Researcher: A glutamate on one strand of the target pairs with an arginine from each chain of our antibody Fv. The target is a DUF2797 domain-containing protein from Ammoniphilus.

Target sequence: MGALSQEQLMERCVAGERIVRCPNCQRVNVGQVAPKYFYCSDCFIEMKLGKTIEFFELDENGELACLNDIFYS

Starting antibody: VH: EVQLLESGGGLVQPGGSLRLSCAASGFTFSKRGMSWVRQAPGKGLELVSDIRIKAFNYATYYSDSVKDRFTISRDDSKNTLYLQMNSLRAEDTAVYYCTVRRGDRLAYWGQGTLVTVSS VL: DIQLTQSPSSLSASVGDRVTITCRASQSILDAFSYNLHWYQQKPGKAPKLLIYRAFRLQSGVPSRFSGSGSGTDFTLTISSLQPEDFATYYCQHYQGNQYTFGGGTKVEIK

Predicted structure:
């Protein structure tokens, strides 16, 4: 039950062009906030869906800070 | 610089009431969720209550240990967080911290105000 | 609800020692407990402050001797070479279901 590979994240969390399950908490409380952009309201993580999933959170200045090193390390 | 100044703590008898205040500055108060966390003397940290911002209808949460006795509220026009504590018990004795929410964690903490509930 | 169990509850160490503190999350559901775990430092007489967030990343201003690791239900805070200012109590914290849940704390004392 440790960290998932990029392939495992895509298989578990993505259906078509949607993220349907949060890669972080494994819950389905995920909404689409813009084209290719999704948000987990349980984890406060923004996700961009492309070839893979890129992860972000807002920093103290309201700028997106990338979290990919945490998820793909 | 974020500043959080708690006040209203003191000595109170069991069954009594107190109202804590937290004056906030150095950030946009109305855009940040706020919480109260307490720490009994020599003990660990316990979430007391949490309140969301206006965009989430000021939704609140209470730990089971204080539910129906404590009421969290905020006044965005005064940049102030409140905790109304009723029916106080000896086990409510603690330092009460005002905290600023950052998503799934608590980014800033005040220095705390001591509440002592004893005969 | 998730409970966080820290171990040890206290330890004594000398300046320069490598210190390891663990936090284990209870799991009542099949899905793994992921990077929703954070660490706080509390010095005597002071309020806690955020030290490590999302299990791994250092908060701004935190020295590099601090590190976090772990995934699933088992998480670790390591201090690679303990300094005098590191004698404090350390708490892990998780968020789920509108609740901030804290571990019981680990007190690091001077040997």
């Amino acid at each position: 039950m440790g960290a998932l590979s990029q392939e495992q994240l895509m298989e578990r969390c993505v259906a078509g062009e949607r993220i349907v399950r949060c890669p972080n908490c494994q819950r389905v409380n995920v909404g689409q906030v813009a084209p290719k952009y999704f948000y987990c309201s349980d984890c406060f993580i923004e996700m961009k869906l492309g070839k893979t999933i890129e992860f972000f959170e807002l920093d103290e200045n309201g700028e997106l800070a990338c979290l990919n090193d945490i998820f793909y390390s | 610089e974020v500043q959080l100044l708690e006040s209203g703590g003191g000595l109170v008898q069991p069954g009594g009431s107190l109202r804590l205040s937290c004056a906030a500055s150095g950030f946009t108060f109305s855009k940040r969720g706020m919480s109260w966390v307490r720490q009994a003397p020599g003990k660990g940290l316990e979430l007391v209550s949490d309140i969301r911002i206006k965009a989430f209808n000021y939704a609140t949460y209470y730990s089971d240990s204080v539910k129906d006795r404590f009421t969290i509220s905020r006044d965005d026009s005064k940049n102030t967080l409140y905790l109304q504590m009723n029916s106080l018990r000896a086990e409510d004795t603690a330092v009460y911290y005002c905290t600023v929410r950052r998503g799934d964690r608590l980014a800033y903490w005040g220095q705390g105000t001591l509440v002592t509930v004893s005969s | 609800d998730i409970q966080l169990t820290q171990s040890p509850s206290s330890l004594s160490a000398s300046v320069g020692d490598r210190v390891t503190i663990t936090c284990r999350a209870s799991q009542s559901i099949l899905d793994a407990f992921s990077y929703n775990l954070h660490w706080y430092q509390q010095k005597p007489g002071k309020a806690p402050k955020l030290l490590i967030y999302r299990a791994f990343r250092l908060q701004s201003g935190v020295p590099s001797r601090f590190s976090g690791s772990g995934s699933g239900t088992d998480f670790t805070l390591t201090i690679s070479s303990l300094q005098p200012e590191d004698f404090a109590t350390y708490y892990c914290q998780h968020y789920q279901g509108n609740q901030y849940t804290f571990g019981g704390g680990t007190k690091v004392e001077i040997k």

Numbering is sequential along each chain. How does the antibody sit?

Modeller: Every structure and binding effect here is a computer prediction, not a measurement. That glutamate, target E57, pairs with VH R105 and VL R54. CDR-H3 meets target F44 and E60, CDR-L1 meets N24, Q26, I70 and F71, and CDR-L2 meets I70 and D69. Each round starts from the incumbent, the best design so far.

Researcher: What does F to A at position 33 of VL do?

Modeller: It is predicted to impair binding severely. F33, in CDR-L1, has no stable target contact, yet the variant cannot be placed with confidence. The contacts don't explain this, and the incumbent stays.

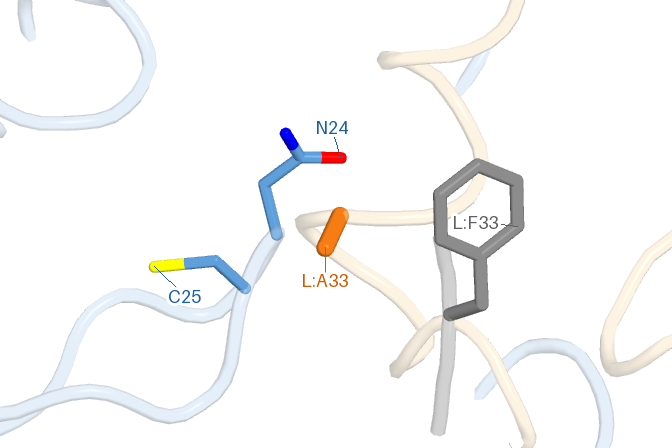
VL F33A laid onto the earlier pose near target N24 and C25, with old side chains gray, new ones orange and target residues blue. Dashes in these pictures mark polar contacts in a single prediction; some don't hold up in repeat predictions, and the text doesn't count them.

Researcher: And that mutation with D to S at position 104 of VH?

Modeller: The pair scores far below the incumbent and is dropped. D104, in CDR-H3, rests against target F44, and the variant has no reliable pose. Since F33A alone does the same, we learn little about the serine.

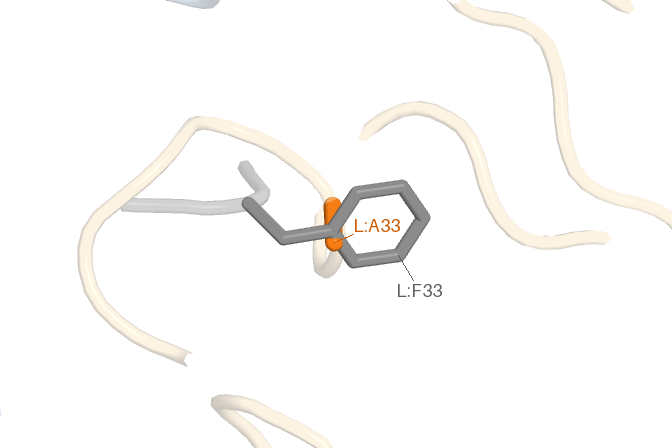
VL F33A, with no target residue close enough to draw.

Researcher: What about S to Y at position 34 and Y to L at position 35, both in VL?

Modeller: Predicted binding is essentially unchanged, so neither is kept. L35 retains the backbone hydrogen bond to target N24 and the packing with I70 and F71, and also reaches I45. Y34 only grazes N24, as serine does, along with M1.

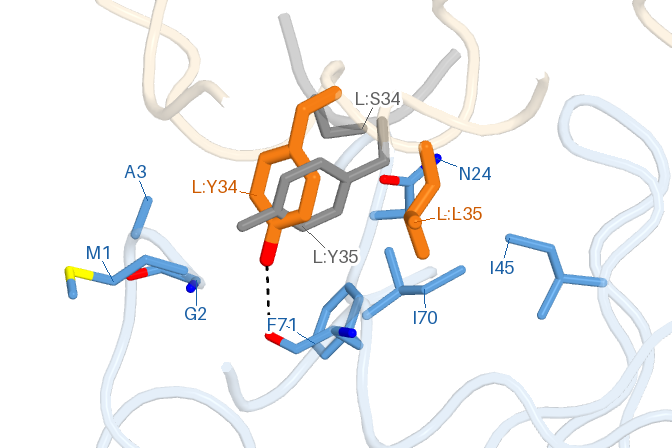
VL S34Y and Y35L near target M1, N24, I45, I70 and F71.

Researcher: Now G to N at position 103 of VH, with VL taking F to A at position 33, S to R at position 60 and Q to S at position 96?

Modeller: The modelled interaction gets stronger, and all four are carried forward. Glycine only skims target F44, whereas N103 lies against it and hydrogen-bonds to E57 and the L58 backbone. A33 brushes N24 and C25, R60 brushes E60, and S96 gives up a faint touch on R27. VH R102 gains a salt bridge to E60 as VH Y108 loses its bond there. The asparagine is a plausible contributor, but no mutation is isolated. Alanine at 33 is evidently tolerable in this company.

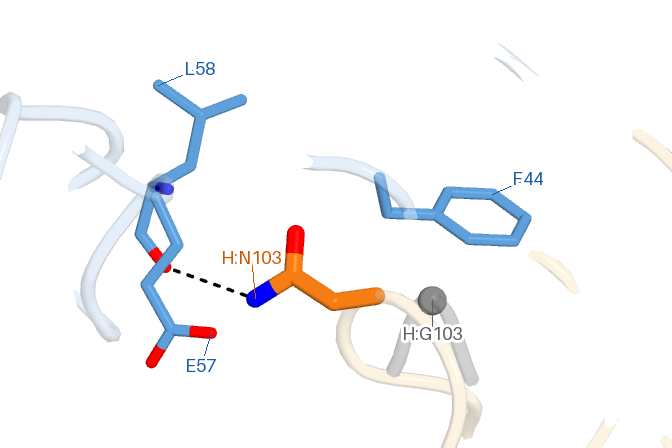
VH G103N beside target F44, E57 and L58.

Researcher: What does Y to L at position 35 of VL do alone?

Modeller: It is expected to enhance affinity and joins the incumbent. Both side chains meet target I70 and F71, but here leucine adds packing and a backbone hydrogen bond with N24, while VL A33 settles against C25. A compact, branched hydrophobe probably lets the loop sit closer.

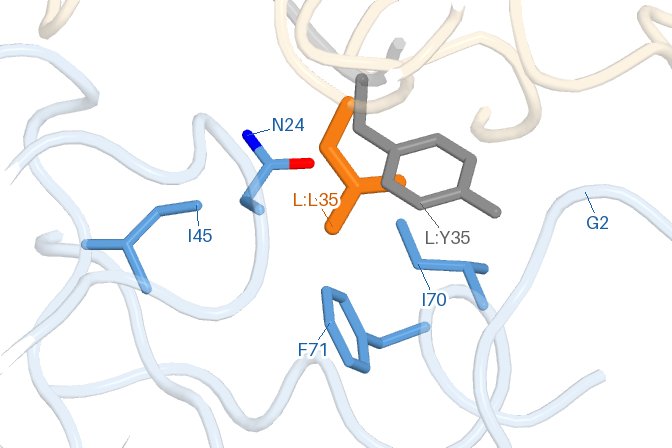
VL Y35L among target N24, I45, I70 and F71.

Researcher: Next, S to Y at position 34 and A to I at position 55 of VL?

Modeller: Together they are predicted to improve binding, and both stay. Where serine hardly reaches target N24, Y34 bonds to it through its backbone, lies against M1 and I70, and hydrogen-bonds to the M1 backbone. I55, in CDR-L2, meets I70, which alanine does not. VL I29 and L30 also engage A3 and L4, though CDR-H3 loses some bonds. Covering more nonpolar surface may be the benefit, but the credit is shared.

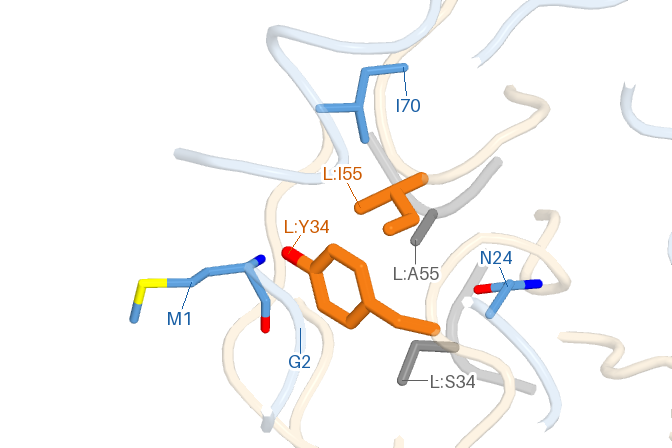
VL S34Y and A55I with target M1, G2, N24 and I70.

Researcher: How about L to D at position 30 of VL?

Modeller: The modelled interaction gets much weaker, so leucine remains. It sits against target L4, while aspartate finds no lasting partner, and neighbouring contacts with M1 and A3 go too. A short, charged side chain seems ill suited to the target's nonpolar N-terminus.

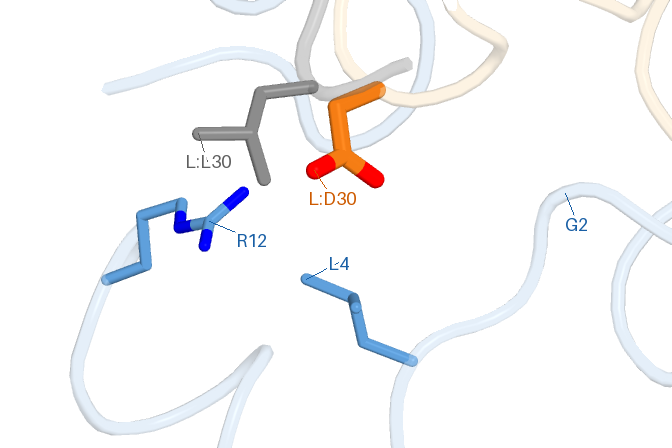
VL L30D near target G2, L4 and R12.

Researcher: And L to R at position 30 with R to Q at position 60, in VL?

Modeller: That scores level with the incumbent and is not adopted. R30 trades target L4 for A3 and a hydrogen bond to the F71 backbone. Q60 loses arginine's salt bridge to E60, while VH R102 forms one. Arginine's long aliphatic stem may provide packing that aspartate cannot, although the two mutations could be offsetting each other.

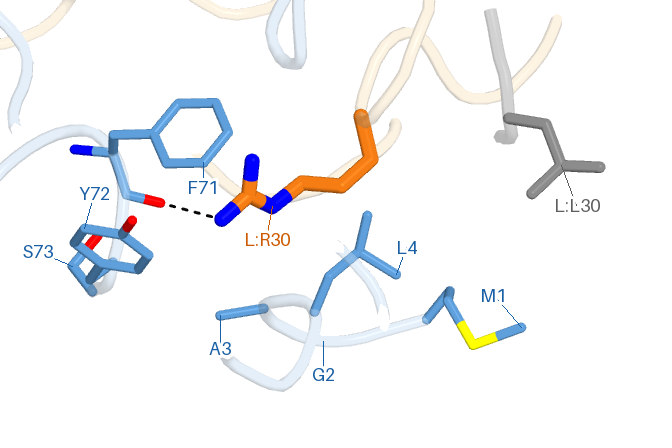
VL L30R near target A3, L4 and F71, with the old binder laid onto the new pose.

Researcher: What about L to Y at position 35 of VL?

Modeller: This reversal is expected to hurt, and leucine stays. Tyrosine keeps target N24, I70 and F71 but misses I45, and the contacts of VL I29 and L30 with A3 and L4 lapse. Again the smaller side chain appears to fit better.

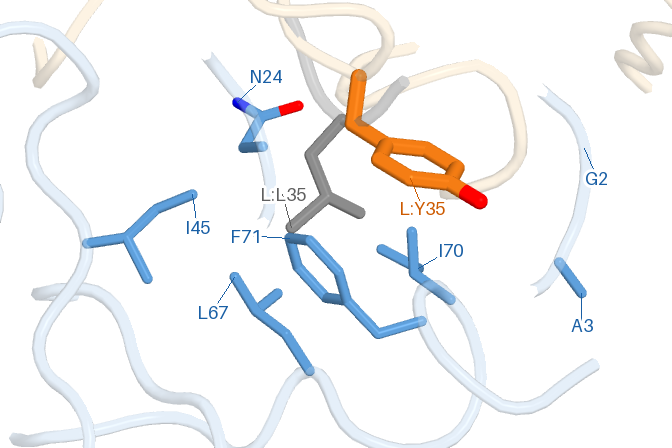
VL L35Y among target N24, I45, I70 and F71.

Researcher: And F to Y at position 56 of VL?

Modeller: It is expected to reduce affinity and is set aside. This CDR-L2 ring still meets target I70, and its new hydroxyl bonds to D69, while CDR-L1 loses contacts with A3, L4 and I70. An added hydrogen bond need not pay, perhaps because both partners must shed water to form it.

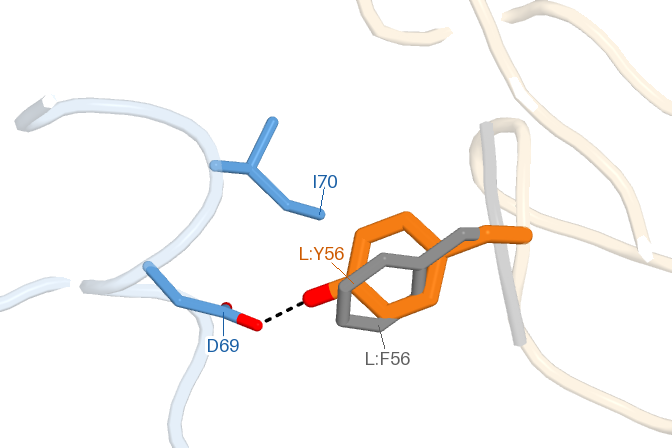
VL F56Y beside target D69 and I70.

Researcher: Then I to W at position 29 and R to Y at position 54 of VL?

Modeller: They are predicted to impair binding sharply, and neither is kept. W29 loses isoleucine's contact with target A3. Y54 hydrogen-bonds to E57 and reaches L67 and I70, but gives up arginine's salt bridge to E57 and its bond to the C43 backbone. Losing that charge pairing is a likely cost, though the tryptophan may also matter.

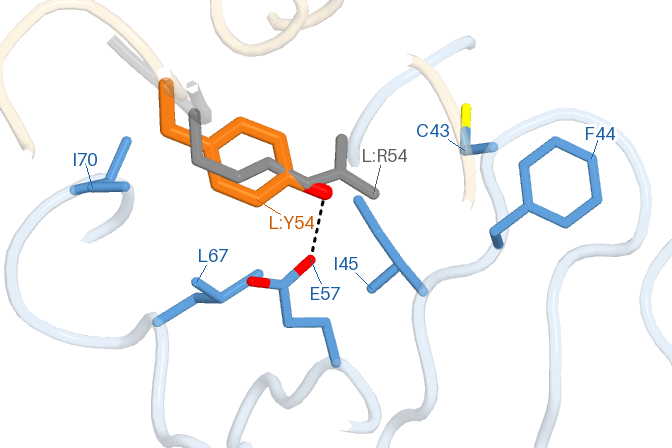
VL R54Y near target C43, E57, L67 and I70.

Researcher: What does D to W at position 31 of VL do?

Modeller: It scores far below the incumbent, which stands. Aspartate only brushes target Q26, whereas tryptophan spreads over C25, Q26 and R27, and VL I29 leaves A3. Despite the extra contact, a large ring may be a poor match for this mostly polar loop.

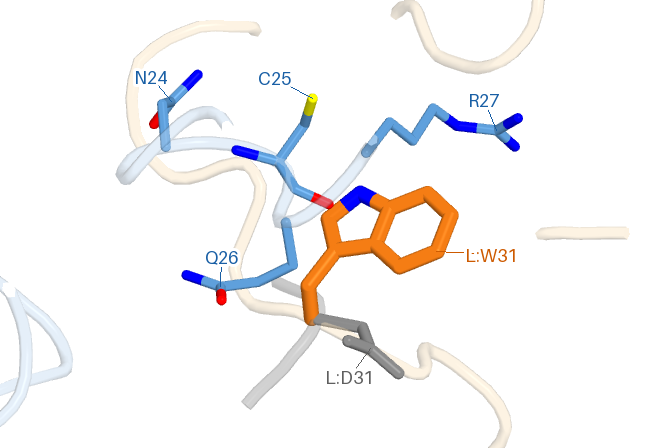
VL D31W beside target N24, C25, Q26 and R27.

Researcher: And A to P at position 33 with Y to S at position 34, in VL?

Modeller: The modelled interaction becomes far weaker, so both are discarded. A33 lies against target C25 and bonds backbone to backbone with N24. Proline, which has no amide hydrogen, loses both and meets F71 instead. S34 gives up M1 and I70 and only skims N24. Either mutation could be responsible.

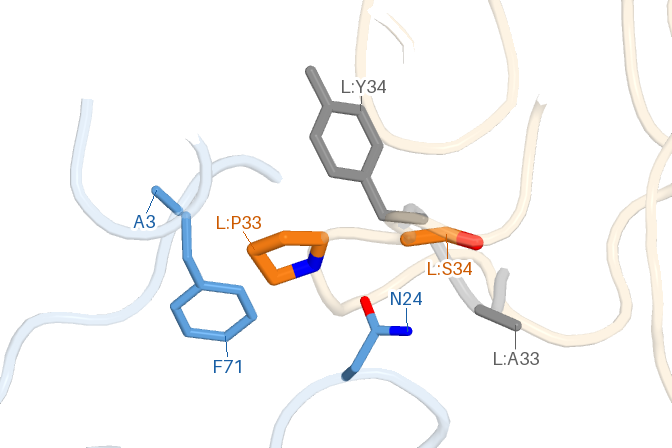
VL A33P and Y34S near target A3, N24 and F71, with the old binder laid onto the new pose.

Researcher: What about F to S at position 56 of VL?

Modeller: It is expected to help and enters the incumbent. Serine hardly reaches target I70, where phenylalanine packs, and VL R60 now lies against E60. CDR-L1 loses the same contacts as with Y56, so those losses cannot explain the opposite outcomes. This position may simply prefer less bulk.

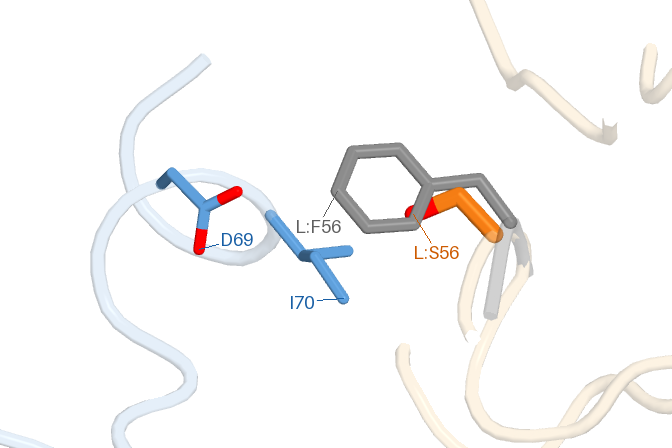
VL F56S beside target D69 and I70.

Researcher: Next, D to Y at position 31 and A to P at position 33 of VL?

Modeller: The pair is predicted to impair binding and is not retained. Y31 loses aspartate's light touch on target N24, C25 and Q26. P33 keeps C25 but lacks the backbone bond to N24. That echoes the earlier aromatic at 31 and proline at 33, without separating their effects.

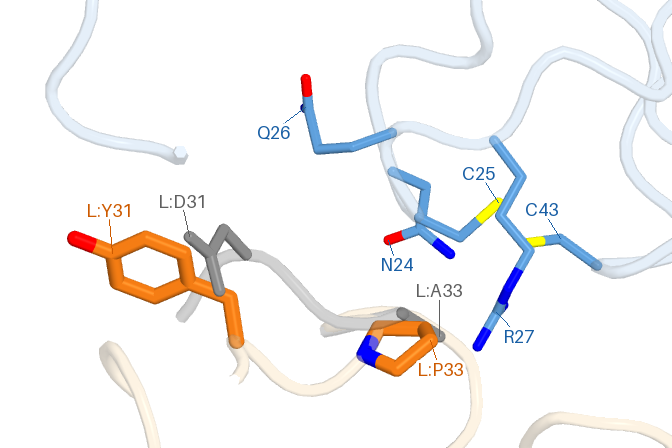
VL D31Y and A33P near target N24, C25, Q26 and R27.

Researcher: What about N to F at position 103 and D to W at position 104 of VH, with L to Q at position 35 and S to W at position 96 of VL?

Modeller: They score far below the incumbent, which is unchanged. No dependable pose emerges, so only the old contacts are known: N103 with target F44 and E57, D104 with F44, L35 with N24, I45, I70 and F71, and S96 faintly with R27. Crowding and the loss of a hydrophobe are plausible causes, but neither can be singled out.

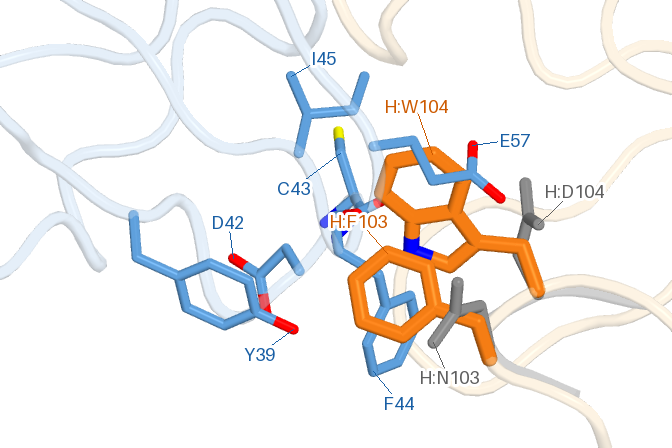
VH N103F and D104W laid onto the earlier pose near target C43, F44, I45 and E57.

Researcher: And D to N at position 31 with A to I at position 32, in VL?

Modeller: Predicted affinity holds about steady, and so does the incumbent. Before and after, both positions brush target N24 and C25, and 31 also Q26. This suggests the negative charge at 31 is dispensable when a similar size is kept.

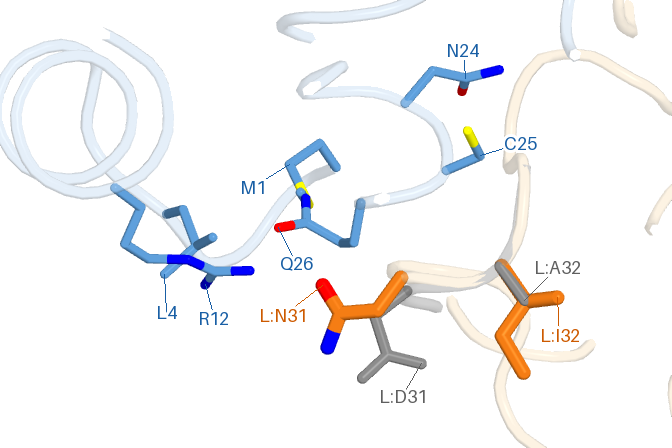
VL D31N and A32I near target N24, C25 and Q26.

Researcher: How about I to N at position 29 with A to I at position 32, in VL?

Modeller: The pair scores above the incumbent and replaces it. N29 meets target A3, which isoleucine no longer holds steadily, while I32 only grazes N24, much like alanine. VL Y34 bonds to the M1 backbone again, though VL R60 loses its salt bridge to E60. The new contact points toward N29, but it never appears alone.

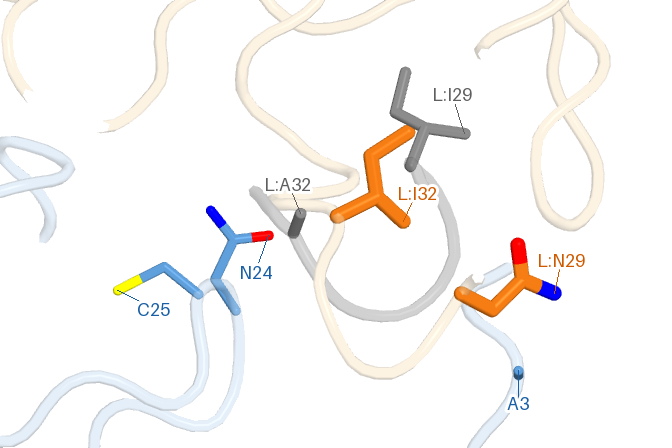
VL I29N and A32I near target A3, N24 and C25.

Researcher: Which design is best overall?

Modeller: That last one, which scores far above the start and has a confidently predicted interface.

Final antibody: VH: EVQLLESGGGLVQPGGSLRLSCAASGFTFSKRGMSWVRQAPGKGLELVSDIRIKAFNYATYYSDSVKDRFTISRDDSKNTLYLQMNSLRAEDTAVYYCTVRRNDRLAYWGQGTLVTVSS VL: DIQLTQSPSSLSASVGDRVTITCRASQSNLDIAYLNLHWYQQKPGKAPKLLIYRISRLQRGVPSRFSGSGSGTDFTLTISSLQPEDFATYYCQHYSGNQYTFGGGTKVEIK

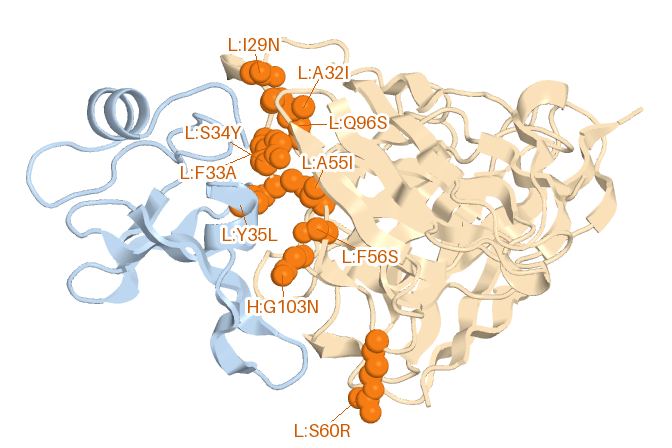
The final complex, with the target pale blue, the binder pale orange and side chains that differ from the start as orange spheres.

Researcher: So what does this target want from a binder?

Modeller: The predictions favor positive charge facing its acidic residues: VL R54 and VH R105 at target E57, and VL R57 at D69. VH N103 adds a hydrogen bond to E57 and, with VH D104 and VL Y95, covers target F44.

They favor branched hydrophobes around target I70 and F71, with leucine over tyrosine at VL 35 and I55 alongside, but a small serine at VL 56. CDR-L1 should keep its hydrogen bonds to target N24, while VL N29, L30 and Y34 cover the N-terminal A3, L4 and M1.

They disfavor aspartate at VL 30, large aromatics at VL 31 and tyrosine at VL 56. Proline at VL 33, replacing VL R54 and bulky rings at VH 103 and 104 also look risky, though these appear only alongside other mutations.